Side-chain substitutions in a nanobody against a DUF3293 protein

Our target is a DUF3293 domain-containing protein from Ferrovibrio: MRGYRATTYAVTLPAKNHIDCEMLGLRLDENSPQADTFLKTVKAQSITCLNAWNPQSRVLNVTRNMAAHQRLRRDLAGYTALPHLGVPDRSTWRPEPGFAVLDLETEKAMALAQRHGQFGIVRYERGGIAELILTRLALK

Our starting binder is a nanobody of 116 residues: QLQLVESGGGLVQAGGSMRLSCAASGTIVNYVFGWHRQAPGKQRELVAKILSKLTFYDDSVKGRFTISRDNTKNTVYLQMNSLKVEDTAVYYCAALNIDDFLAEYWGQGTQVTVSS

Modelled complex:
């Protein structure tokens, strides 16, 4: 739980111009006026952050992690999926990539996270707070 | 295909300031940038990184170093204040594509020497 609260869940927003990369950051148990504004603008109700990187927290090489990342991308076909990076407060060089998915149902998100060996997802509903939802892998 | 060139290193007295620049050969918008350093006989370590407006620092440099970026000039900076002898190292700029994590680029490094 402490490690998750010591992480910024960064989401890359669609660029309004070609020279800037706008991002919002979510923090567990906090509201996000930036996320609320974005969701209102795009007429969506929620953002769900999930990834396929280093399943079960076991460090894999980049090639294997990218293959898992691409499988997750295919699993999300039909949804609006924005680039997501988990960035710990302590300085580490390589963030963990994933997807921030608009209006993904919680049950489907949990099934995807479990398929990809992940211990949890981070979900933000418009007007709410960023919440960690643990998979069965985390409850073993 | 992104080329990175560091500049701004040199000799400075302890307590002094120095700014490093990392000029990129193309757009930097979709990259995480990091400044790393390697002191003689030590492993390379991450000093600071920047992702859009989000910045992160090693504890040894917090409050003294500031990383920043200028997307219109395709340049990343490291402002170093209150320099100490232990900051002496070769400083490297690195970039990692946020859409393709196999695309990682490094500069050749710039020497920073802090004298007492």
């Amino acid at each position: 739980m402490r490690g998750y609260r010591a992480t910024t869940y960064a989401v890359t927003l669609p660029a309004k111009n070609h020279i800037d990369c706008e991002m919002l950051g979510l923090r567990l148990d906090e509201n996000s006026p930036q996320a609320d504004t974005f969701l209102k603008t795009v007429k969506a109700q929620s953002i769900t952050c999930l990834n396929a990187w280093n399943p079960q927290s076991r460090v894999l090489n980049v090639t294997r992690n990218m293959a898992a990342h691409q499988r997750l991308r295919r699993d999300l076909a039909g949804y609006t999926a924005l680039p997501h990076l988990g960035v710990p407060d302590r300085s580490t060089w390589r963030p963990e990539p994933g997807f921030a998915v608009l209006d993904l149902e919680t049950e489907k998100a949990m099934a995807l996270a479990q398929r990809h060996g992940q211990f949890g997802i981070v979900r933000y509903e418009r007007g709410g707070i960023a919440e960690l939802i643990l998979t069965r892998l985390a409850l073993k | 295909q992104l080329q990175l060139v560091e500049s701004g290193g040199g000799l400075v007295q302890a307590g002094g300031s120095m700014r490093l620049s990392c000029a990129a050969s193309g757009t930097i918008v979709n990259y995480v940038f990091g400044w790393h350093r390697q002191a003689p006989g030590k492993q390379r370590e991450l000093v600071a990184k920047i992702l859009s407006k989000l910045t992160f620092y090693d504890d040894s440099v917090k409050g003294r170093f500031t990383i920043s970026r200028d997307n219109t000039k395709n340049t990343v900076y490291l402002q170093m204040n209150s320099l100490k002898v232990e900051d002496t190292a070769v400083y490297y700029c690195a970039a990692l594509n946020i859409d393709d994590f196999l695309a990682e680029y490094w500069g050749q490094g710039t020497q920073v020497t802090v004298s007492s």

The site spans strands and loops. One target loop presents Ser91, Thr92, Trp93, Arg94 and Pro95, another presents Ile19, Asp20 and Cys21, and the strands contribute the nonpolar Met23, Leu85 and Val87. We number each chain sequentially, without an antibody scheme. All the structures and all the changes in binding come from computation, and none from measurement. Each mutant is made from the best design so far and compared with it.

We begin with Gly34 to Leu and Leu96 to Tyr. The binder's Gly34, in CDR1, just grazes target Trp93, while Leu96, in CDR3, rests against target Trp93 and Arg94. Computed binding goes down. The model cannot place this mutant reliably, so crowding around the tryptophan by two larger side chains is only a guess.

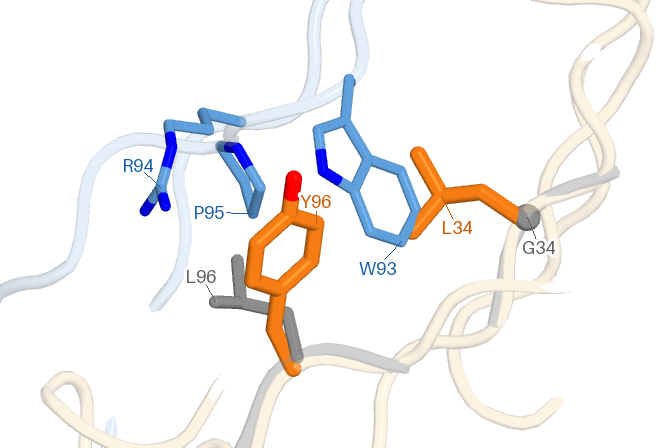
Leu96 to Tyr and Gly34 to Leu are laid onto the earlier pose, with old side chains in gray, new ones in orange, and target Trp93, Arg94 and Pro95 in blue. Dashes in these pictures mark polar contacts in a single prediction; a bond that most other predictions lack is treated as absent in the text.

Next, Gly34 to Ser, beside the same tryptophan, comes with Leu102 to Val, where the CDR3 leucine touches Val62 on a target helix. The pair is expected to hurt. Again there is no trustworthy pose, and although both mutants replace the glycine, neither isolates it.

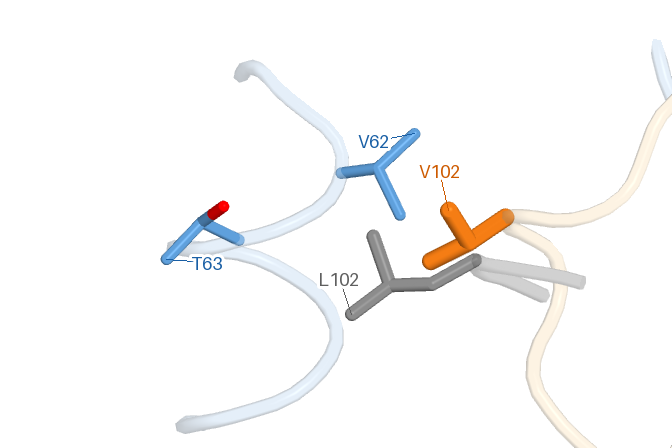
Leu102 to Val is shown beside target Val62 and Thr63.

Now take Leu96 to Val alone, shortening the side chain that lies against target Trp93 and Arg94. This is predicted to be harmless, but no improvement. Its contacts are uncertain, and we keep the starting design.

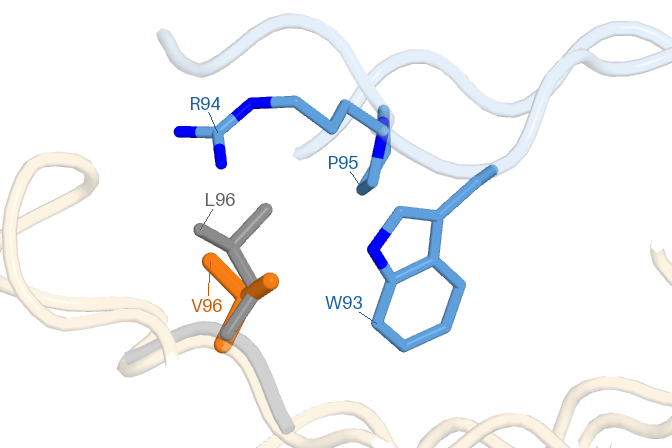
Leu96 to Val appears with target Trp93, Arg94 and Pro95.

Consider Asn30 to Arg with Leu102 to Ala. Asn30, in CDR1, has no stable partner, and Leu102 leans on target Val62. Computed binding goes up sharply, and we carry both substitutions forward. Arg30 only brushes target Thr12 and Cys21, and Ala102 only brushes target Val62 and Arg94, but the binder's Lys49 now lies against target Trp93. Less bulk near the helix may let the nanobody settle better, though the arginine could matter as much.

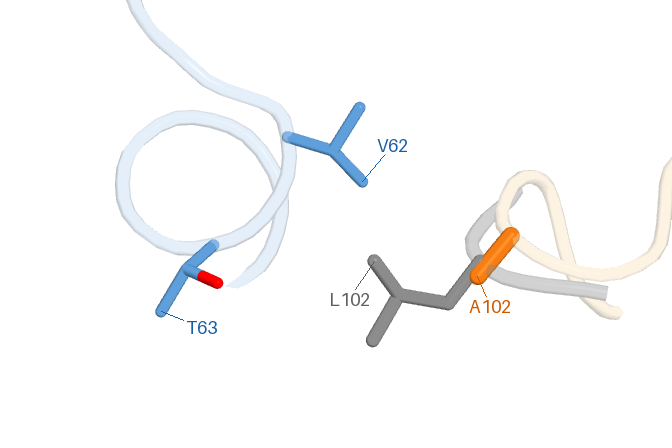
Leu102 to Ala is shown beside target Val62 and Thr63.

In CDR1, Val29 to Leu lengthens a residue that sits against target Ile19, Asp20 and Cys21. By the model, this mutant is less likely to bind. The leucine keeps the first two partners but loses Cys21. Elsewhere, the binder's Lys49 leaves target Trp93, while its Phe101 gains target Trp53. The compact valine may simply fit this loop better.

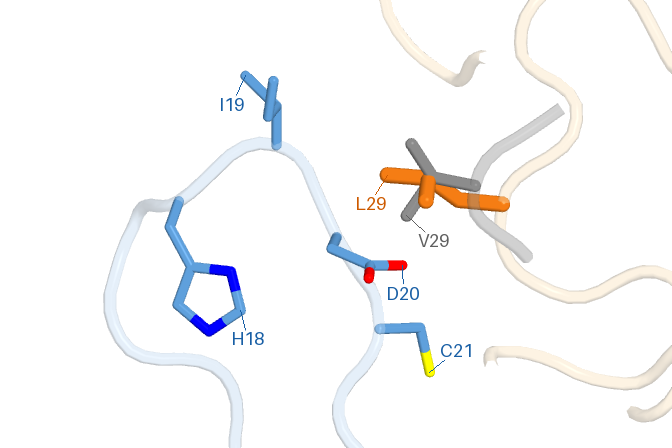
Val29 to Leu faces the target loop from His18 to Cys21.

What about Lys49 to Tyr with Phe101 to Met? Lys49, in CDR2, hydrogen-bonds to target Ser91 and the Thr92 backbone, and touches Trp93. Phe101, in CDR3, contacts target Leu85, Pro95 and Pro97, and its backbone bonds to Arg94. The combination is predicted to be harmful. Tyr49 meets target Val87, Ser91 and Trp93 without the hydrogen bonds, Met101 gives up target Leu85, and the binder's Val32 and Phe56 also lose contacts. The missing hydrogen bonds are a plausible cause, but this mutant cannot separate the two substitutions.

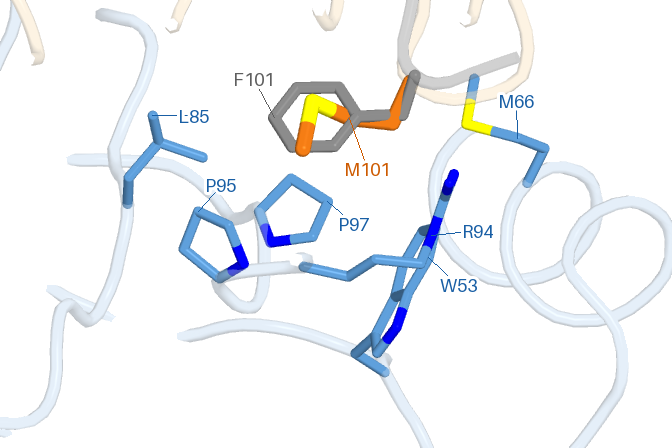
Phe101 to Met is drawn among target Trp53, Leu85, Arg94, Pro95 and Pro97.

Leu51 to Gln changes a CDR2 residue that covers target Met23, Leu85 and Val87. Computed binding drops steeply. No dependable pose emerges, but a likely reason is that an amide is costly to bury among nonpolar side chains, which cannot replace its hydrogen bonds to water.

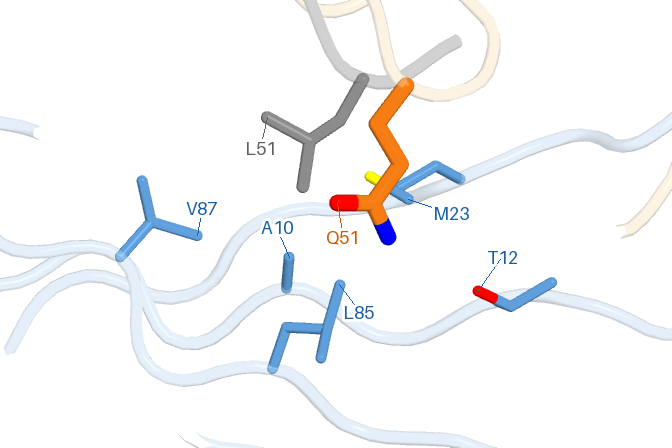
Leu51 to Gln appears with target Met23, Leu85 and Val87.

Back in CDR1, we have Val32 to Met, where the valine touches target Trp93. This is expected to help, and the mutant becomes the best design so far. Met32 keeps the tryptophan and reaches target Pro95, while the binder's Lys49 gains a hydrogen bond to the backbone of target Pro88. A longer, flexible side chain probably follows the surface of this loop more closely.

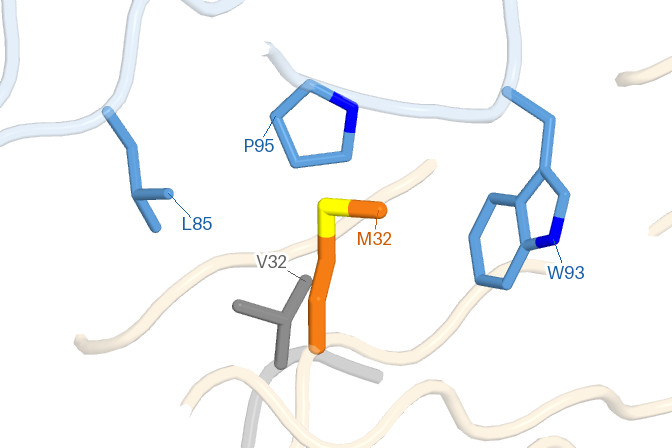
Val32 to Met is shown with target Leu85, Trp93 and Pro95.

Lys49 to Trp replaces a lysine that now bonds to the target backbone at Pro88 and Thr92 and lies along Trp93. The model makes this mutant far less likely to bind. The new ring contacts target Val87, Ser91 and Trp93 and hydrogen-bonds to Ser91, but both backbone bonds vanish, and the contacts of the binder's Leu46 and Phe56 shift. As with tyrosine, a ring seems a poor substitute for a slender chain whose amine can reach backbone carbonyls.

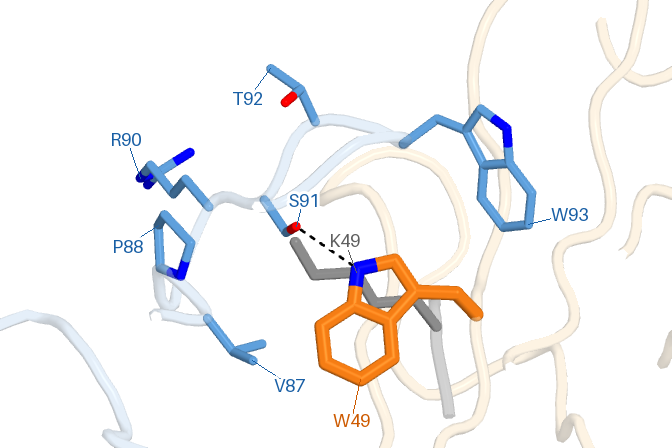
Lys49 to Trp is drawn against target Val87, Pro88, Ser91, Thr92 and Trp93.

Asp100 to Leu removes a CDR3 charge that only skims target Val62 and Met66. Computed binding stays about level, so we keep the aspartate. The leucine finds no lasting partner, and a nonpolar group presumably earns nothing without a surface to cover.

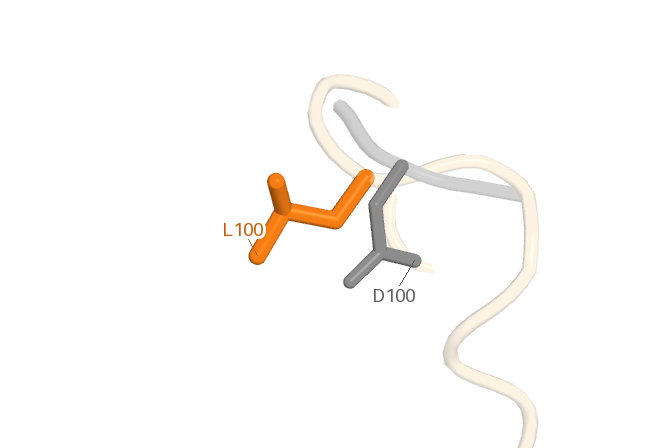
Asp100 to Leu is shown with no target residue close enough to draw.

Now we pair Phe33 to Val with Phe101 to Met. Phe33, in CDR1, hardly reaches target Trp93, and Phe101 at this stage contacts target Trp53, Leu85 and Pro97. The pair is predicted to be helpful, and both substitutions join the best design so far. Val33 remains marginal to the interface. Met101 trades target Leu85 for Pro95 and keeps its backbone bond to Arg94, while the binder's Leu96 lets go of that proline. Either substitution could supply the gain, but methionine is evidently acceptable here, which points toward Tyr49 as the trouble in the earlier pairing.

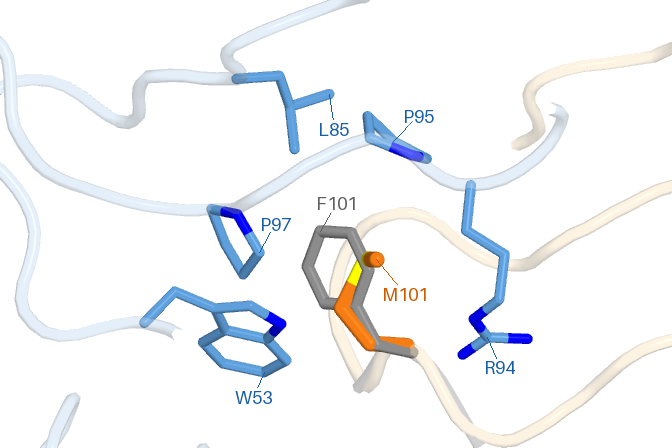
Phe101 to Met appears among target Trp53, Leu85, Arg94, Pro95 and Pro97.

In CDR2, Leu54 to His comes with Phe56 to Ala. Leu54 lightly touches target Thr8, Ala10, Met23 and Gly25, and Phe56 lies on target Thr8 and Val87. Together they are expected to hurt badly. His54 makes only glancing contacts, Ala56 scarcely reaches target Ser91, and the binder's Lys49 and Leu51 lose target Pro88 and Leu85, respectively. Removing the ring probably uncovers the strands and loosens nearby contacts, though the histidine may contribute.

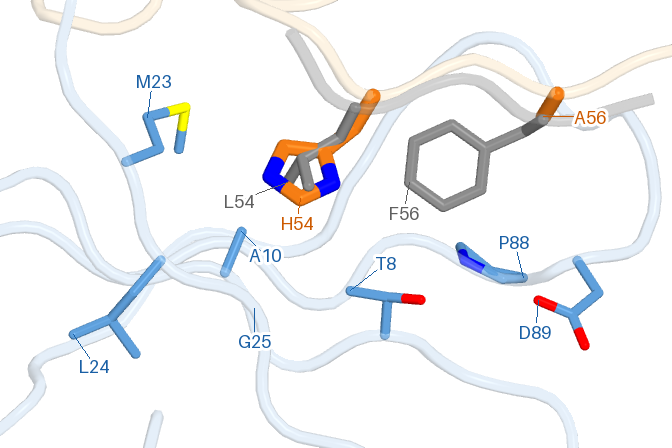
Phe56 to Ala and Leu54 to His are shown with target Thr8, Ala10, Met23, Gly25 and Pro88.

Met32 to Phe puts a ring where the methionine meets target Trp93 and Pro95. Computed binding falls. Phe32 keeps both partners and adds target Val87, but the binder's Leu96 trades Trp93 for Pro95. The rigid ring may displace its neighbor, so an extra contact need not mean a better fit.

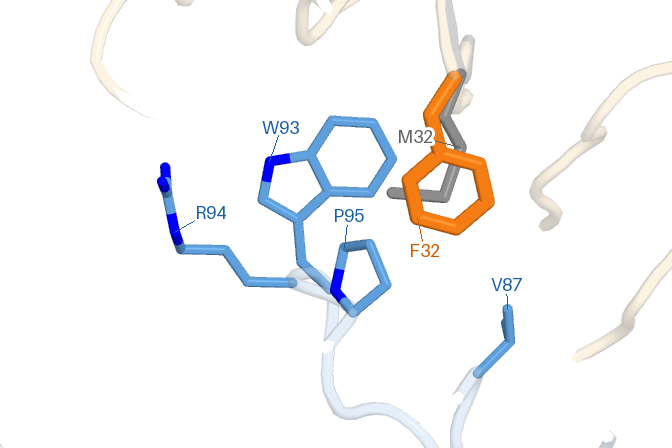
Met32 to Phe is drawn beside target Val87, Trp93, Arg94 and Pro95.

Met32 to Ile alters that same contact with target Trp93 and Pro95, this time alongside Asp100 to Asn at the fringe of the target helix. This mutant is much less likely to bind, by the model. Ile32 retains both partners and Asn100 has no steady one, so the contacts do not explain so large a loss. Since leucine is tolerated at position 100, we might suspect the isoleucine, which branches next to the backbone just as the earlier valine does.

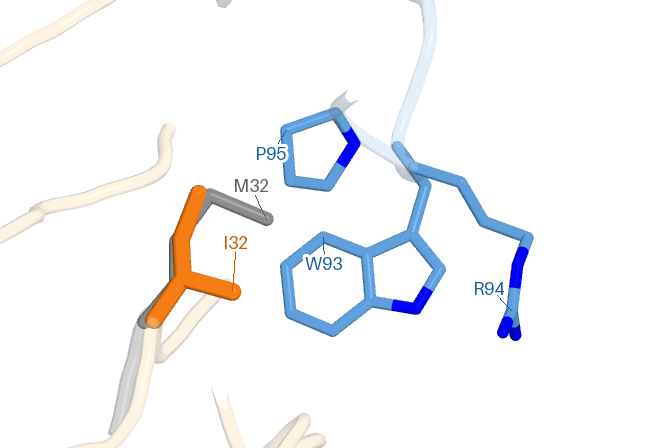
Met32 to Ile appears beside target Trp93, Arg94 and Pro95.

Val29 to Met and Leu51 to Phe enlarge two residues, the first resting on target Ile19, Asp20 and Cys21, the second on target Met23 and Leu85. The prediction is that they are harmful. Both keep their partners, Phe51 adds target Cys21, and some contacts form elsewhere. However, the binder's Lys49 moves a hydrogen bond from the backbone of target Pro88 to that of Trp93, and its Phe56 loses target Thr8. The added bulk may shift how the nanobody sits.

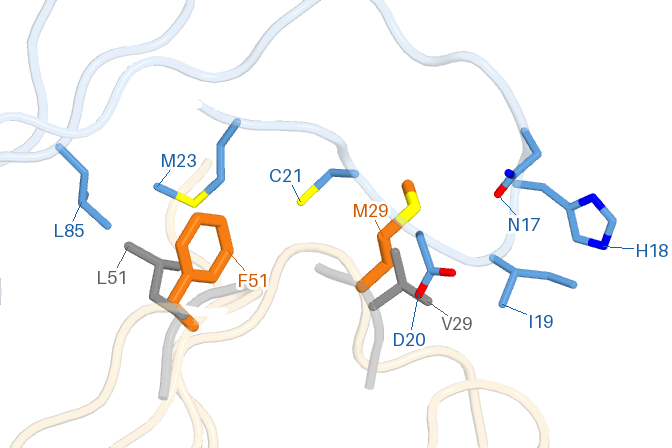
Val29 to Met and Leu51 to Phe are shown with target Ile19, Asp20, Cys21, Met23 and Leu85.

In CDR3, take Asp100 to Val with Met101 to Val. The aspartate skims the target helix, while the methionine contacts target Trp53, Pro95 and Pro97 and bonds through its backbone to Arg94. Computed binding goes down. Val100 has no stable contact, and Val101 loses both Pro95 and the hydrogen bond, although the binder's Leu96 picks up the proline. Valine is probably too short for position 101.

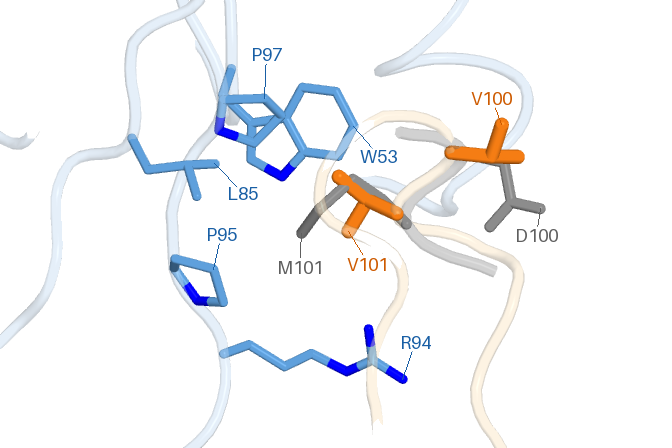
Met101 to Val and Asp100 to Val are drawn with target Trp53, Arg94, Pro95 and Pro97.

Leu96 to Ile and Ile98 to Leu change only the branching of two CDR3 residues, one against target Trp93 and Arg94, the other against target Leu85. The exchange is expected to hurt. Ile96 holds its partners, but Leu98 merely grazes target Met23 and Leu85, and the binder's Met101 loses target Trp53. Shape seems to matter here even when size is unchanged.

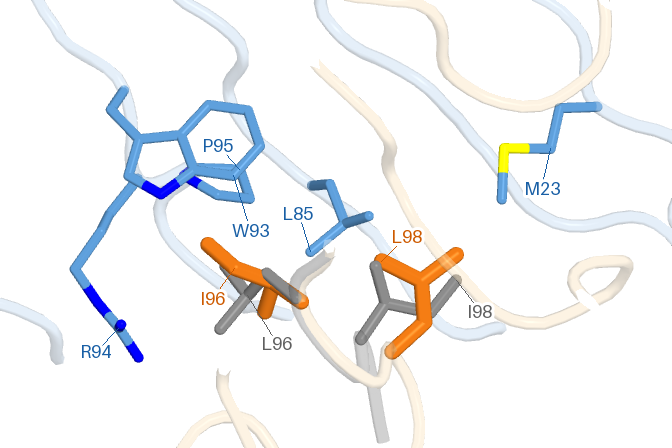
Leu96 to Ile and Ile98 to Leu appear with target Met23, Leu85, Trp93 and Arg94.

Ile98 to Leu also comes paired with Asp100 to Arg, changing the contact with target Leu85 and reversing the charge near target Val62 and Met66. By the model, binding becomes less likely. Leu98 still meets Leu85, and Arg100 finds no steady partner, so the contacts offer little explanation. Both mutants with Leu98 do worse, which suggests a preference for isoleucine without isolating it.

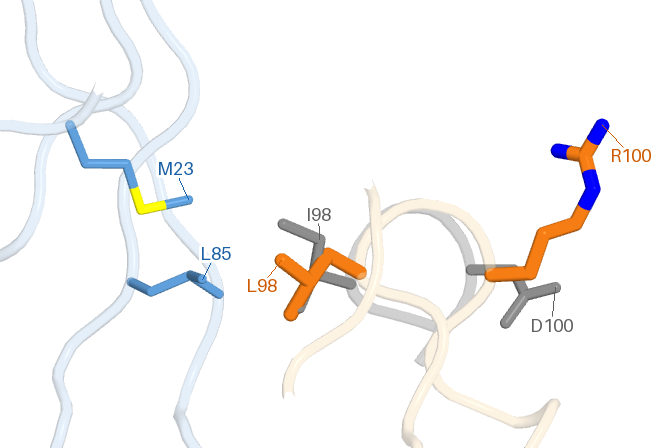
Ile98 to Leu and Asp100 to Arg are shown with target Met23 and Leu85.

The best design overall therefore carries Asn30 to Arg, Val32 to Met, Phe33 to Val, Phe101 to Met and Leu102 to Ala. It is predicted to bind far better than the start, and its interface is modelled with confidence.

Here is its sequence: QLQLVESGGGLVQAGGSMRLSCAASGTIVRYMVGWHRQAPGKQRELVAKILSKLTFYDDSVKGRFTISRDNTKNTVYLQMNSLKVEDTAVYYCAALNIDDMAAEYWGQGTQVTVSS

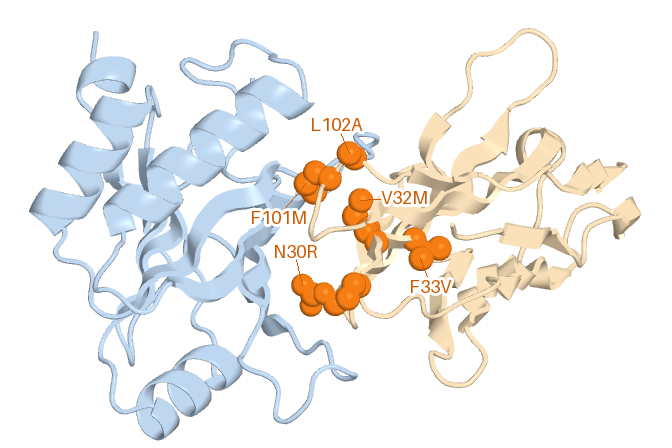
The whole final complex shows the target in pale blue, the binder in pale orange, and side chains that differ from the start as orange spheres.

So what does this target want? The predictions favor a close fit around its Trp93, supplied by the binder's Met32, His36, Leu46, Lys49, Ala94 and Leu96. Flexible methionine is preferred at position 32. Polar groups belong where they have partners: Lys49 bonds to the target backbone at Pro88 and Thr92, and the binder's Glu104 bonds to target Trp93 and forms a salt bridge with Arg94.

Over the target's strands, the predictions favor the nonpolar Leu51, Phe56 and Ile98, with Met101 reaching target Trp53, Pro95 and Pro97. At the loop around target Cys21, they favor a compact Val29 and the hydrogen bond from the binder's Ser52. Arg30 with Ala102, and Val33 with Met101, are supported only as pairs.

The predictions argue against rings at binder positions 32 and 49, a polar residue at 51, and extra length at 29. More tentatively, because the evidence comes from double mutants, they discourage enlarging Gly34, removing the ring of Phe56, putting leucine at 98 or shortening Met101. Position 100, at the rim, appears to offer little to gain.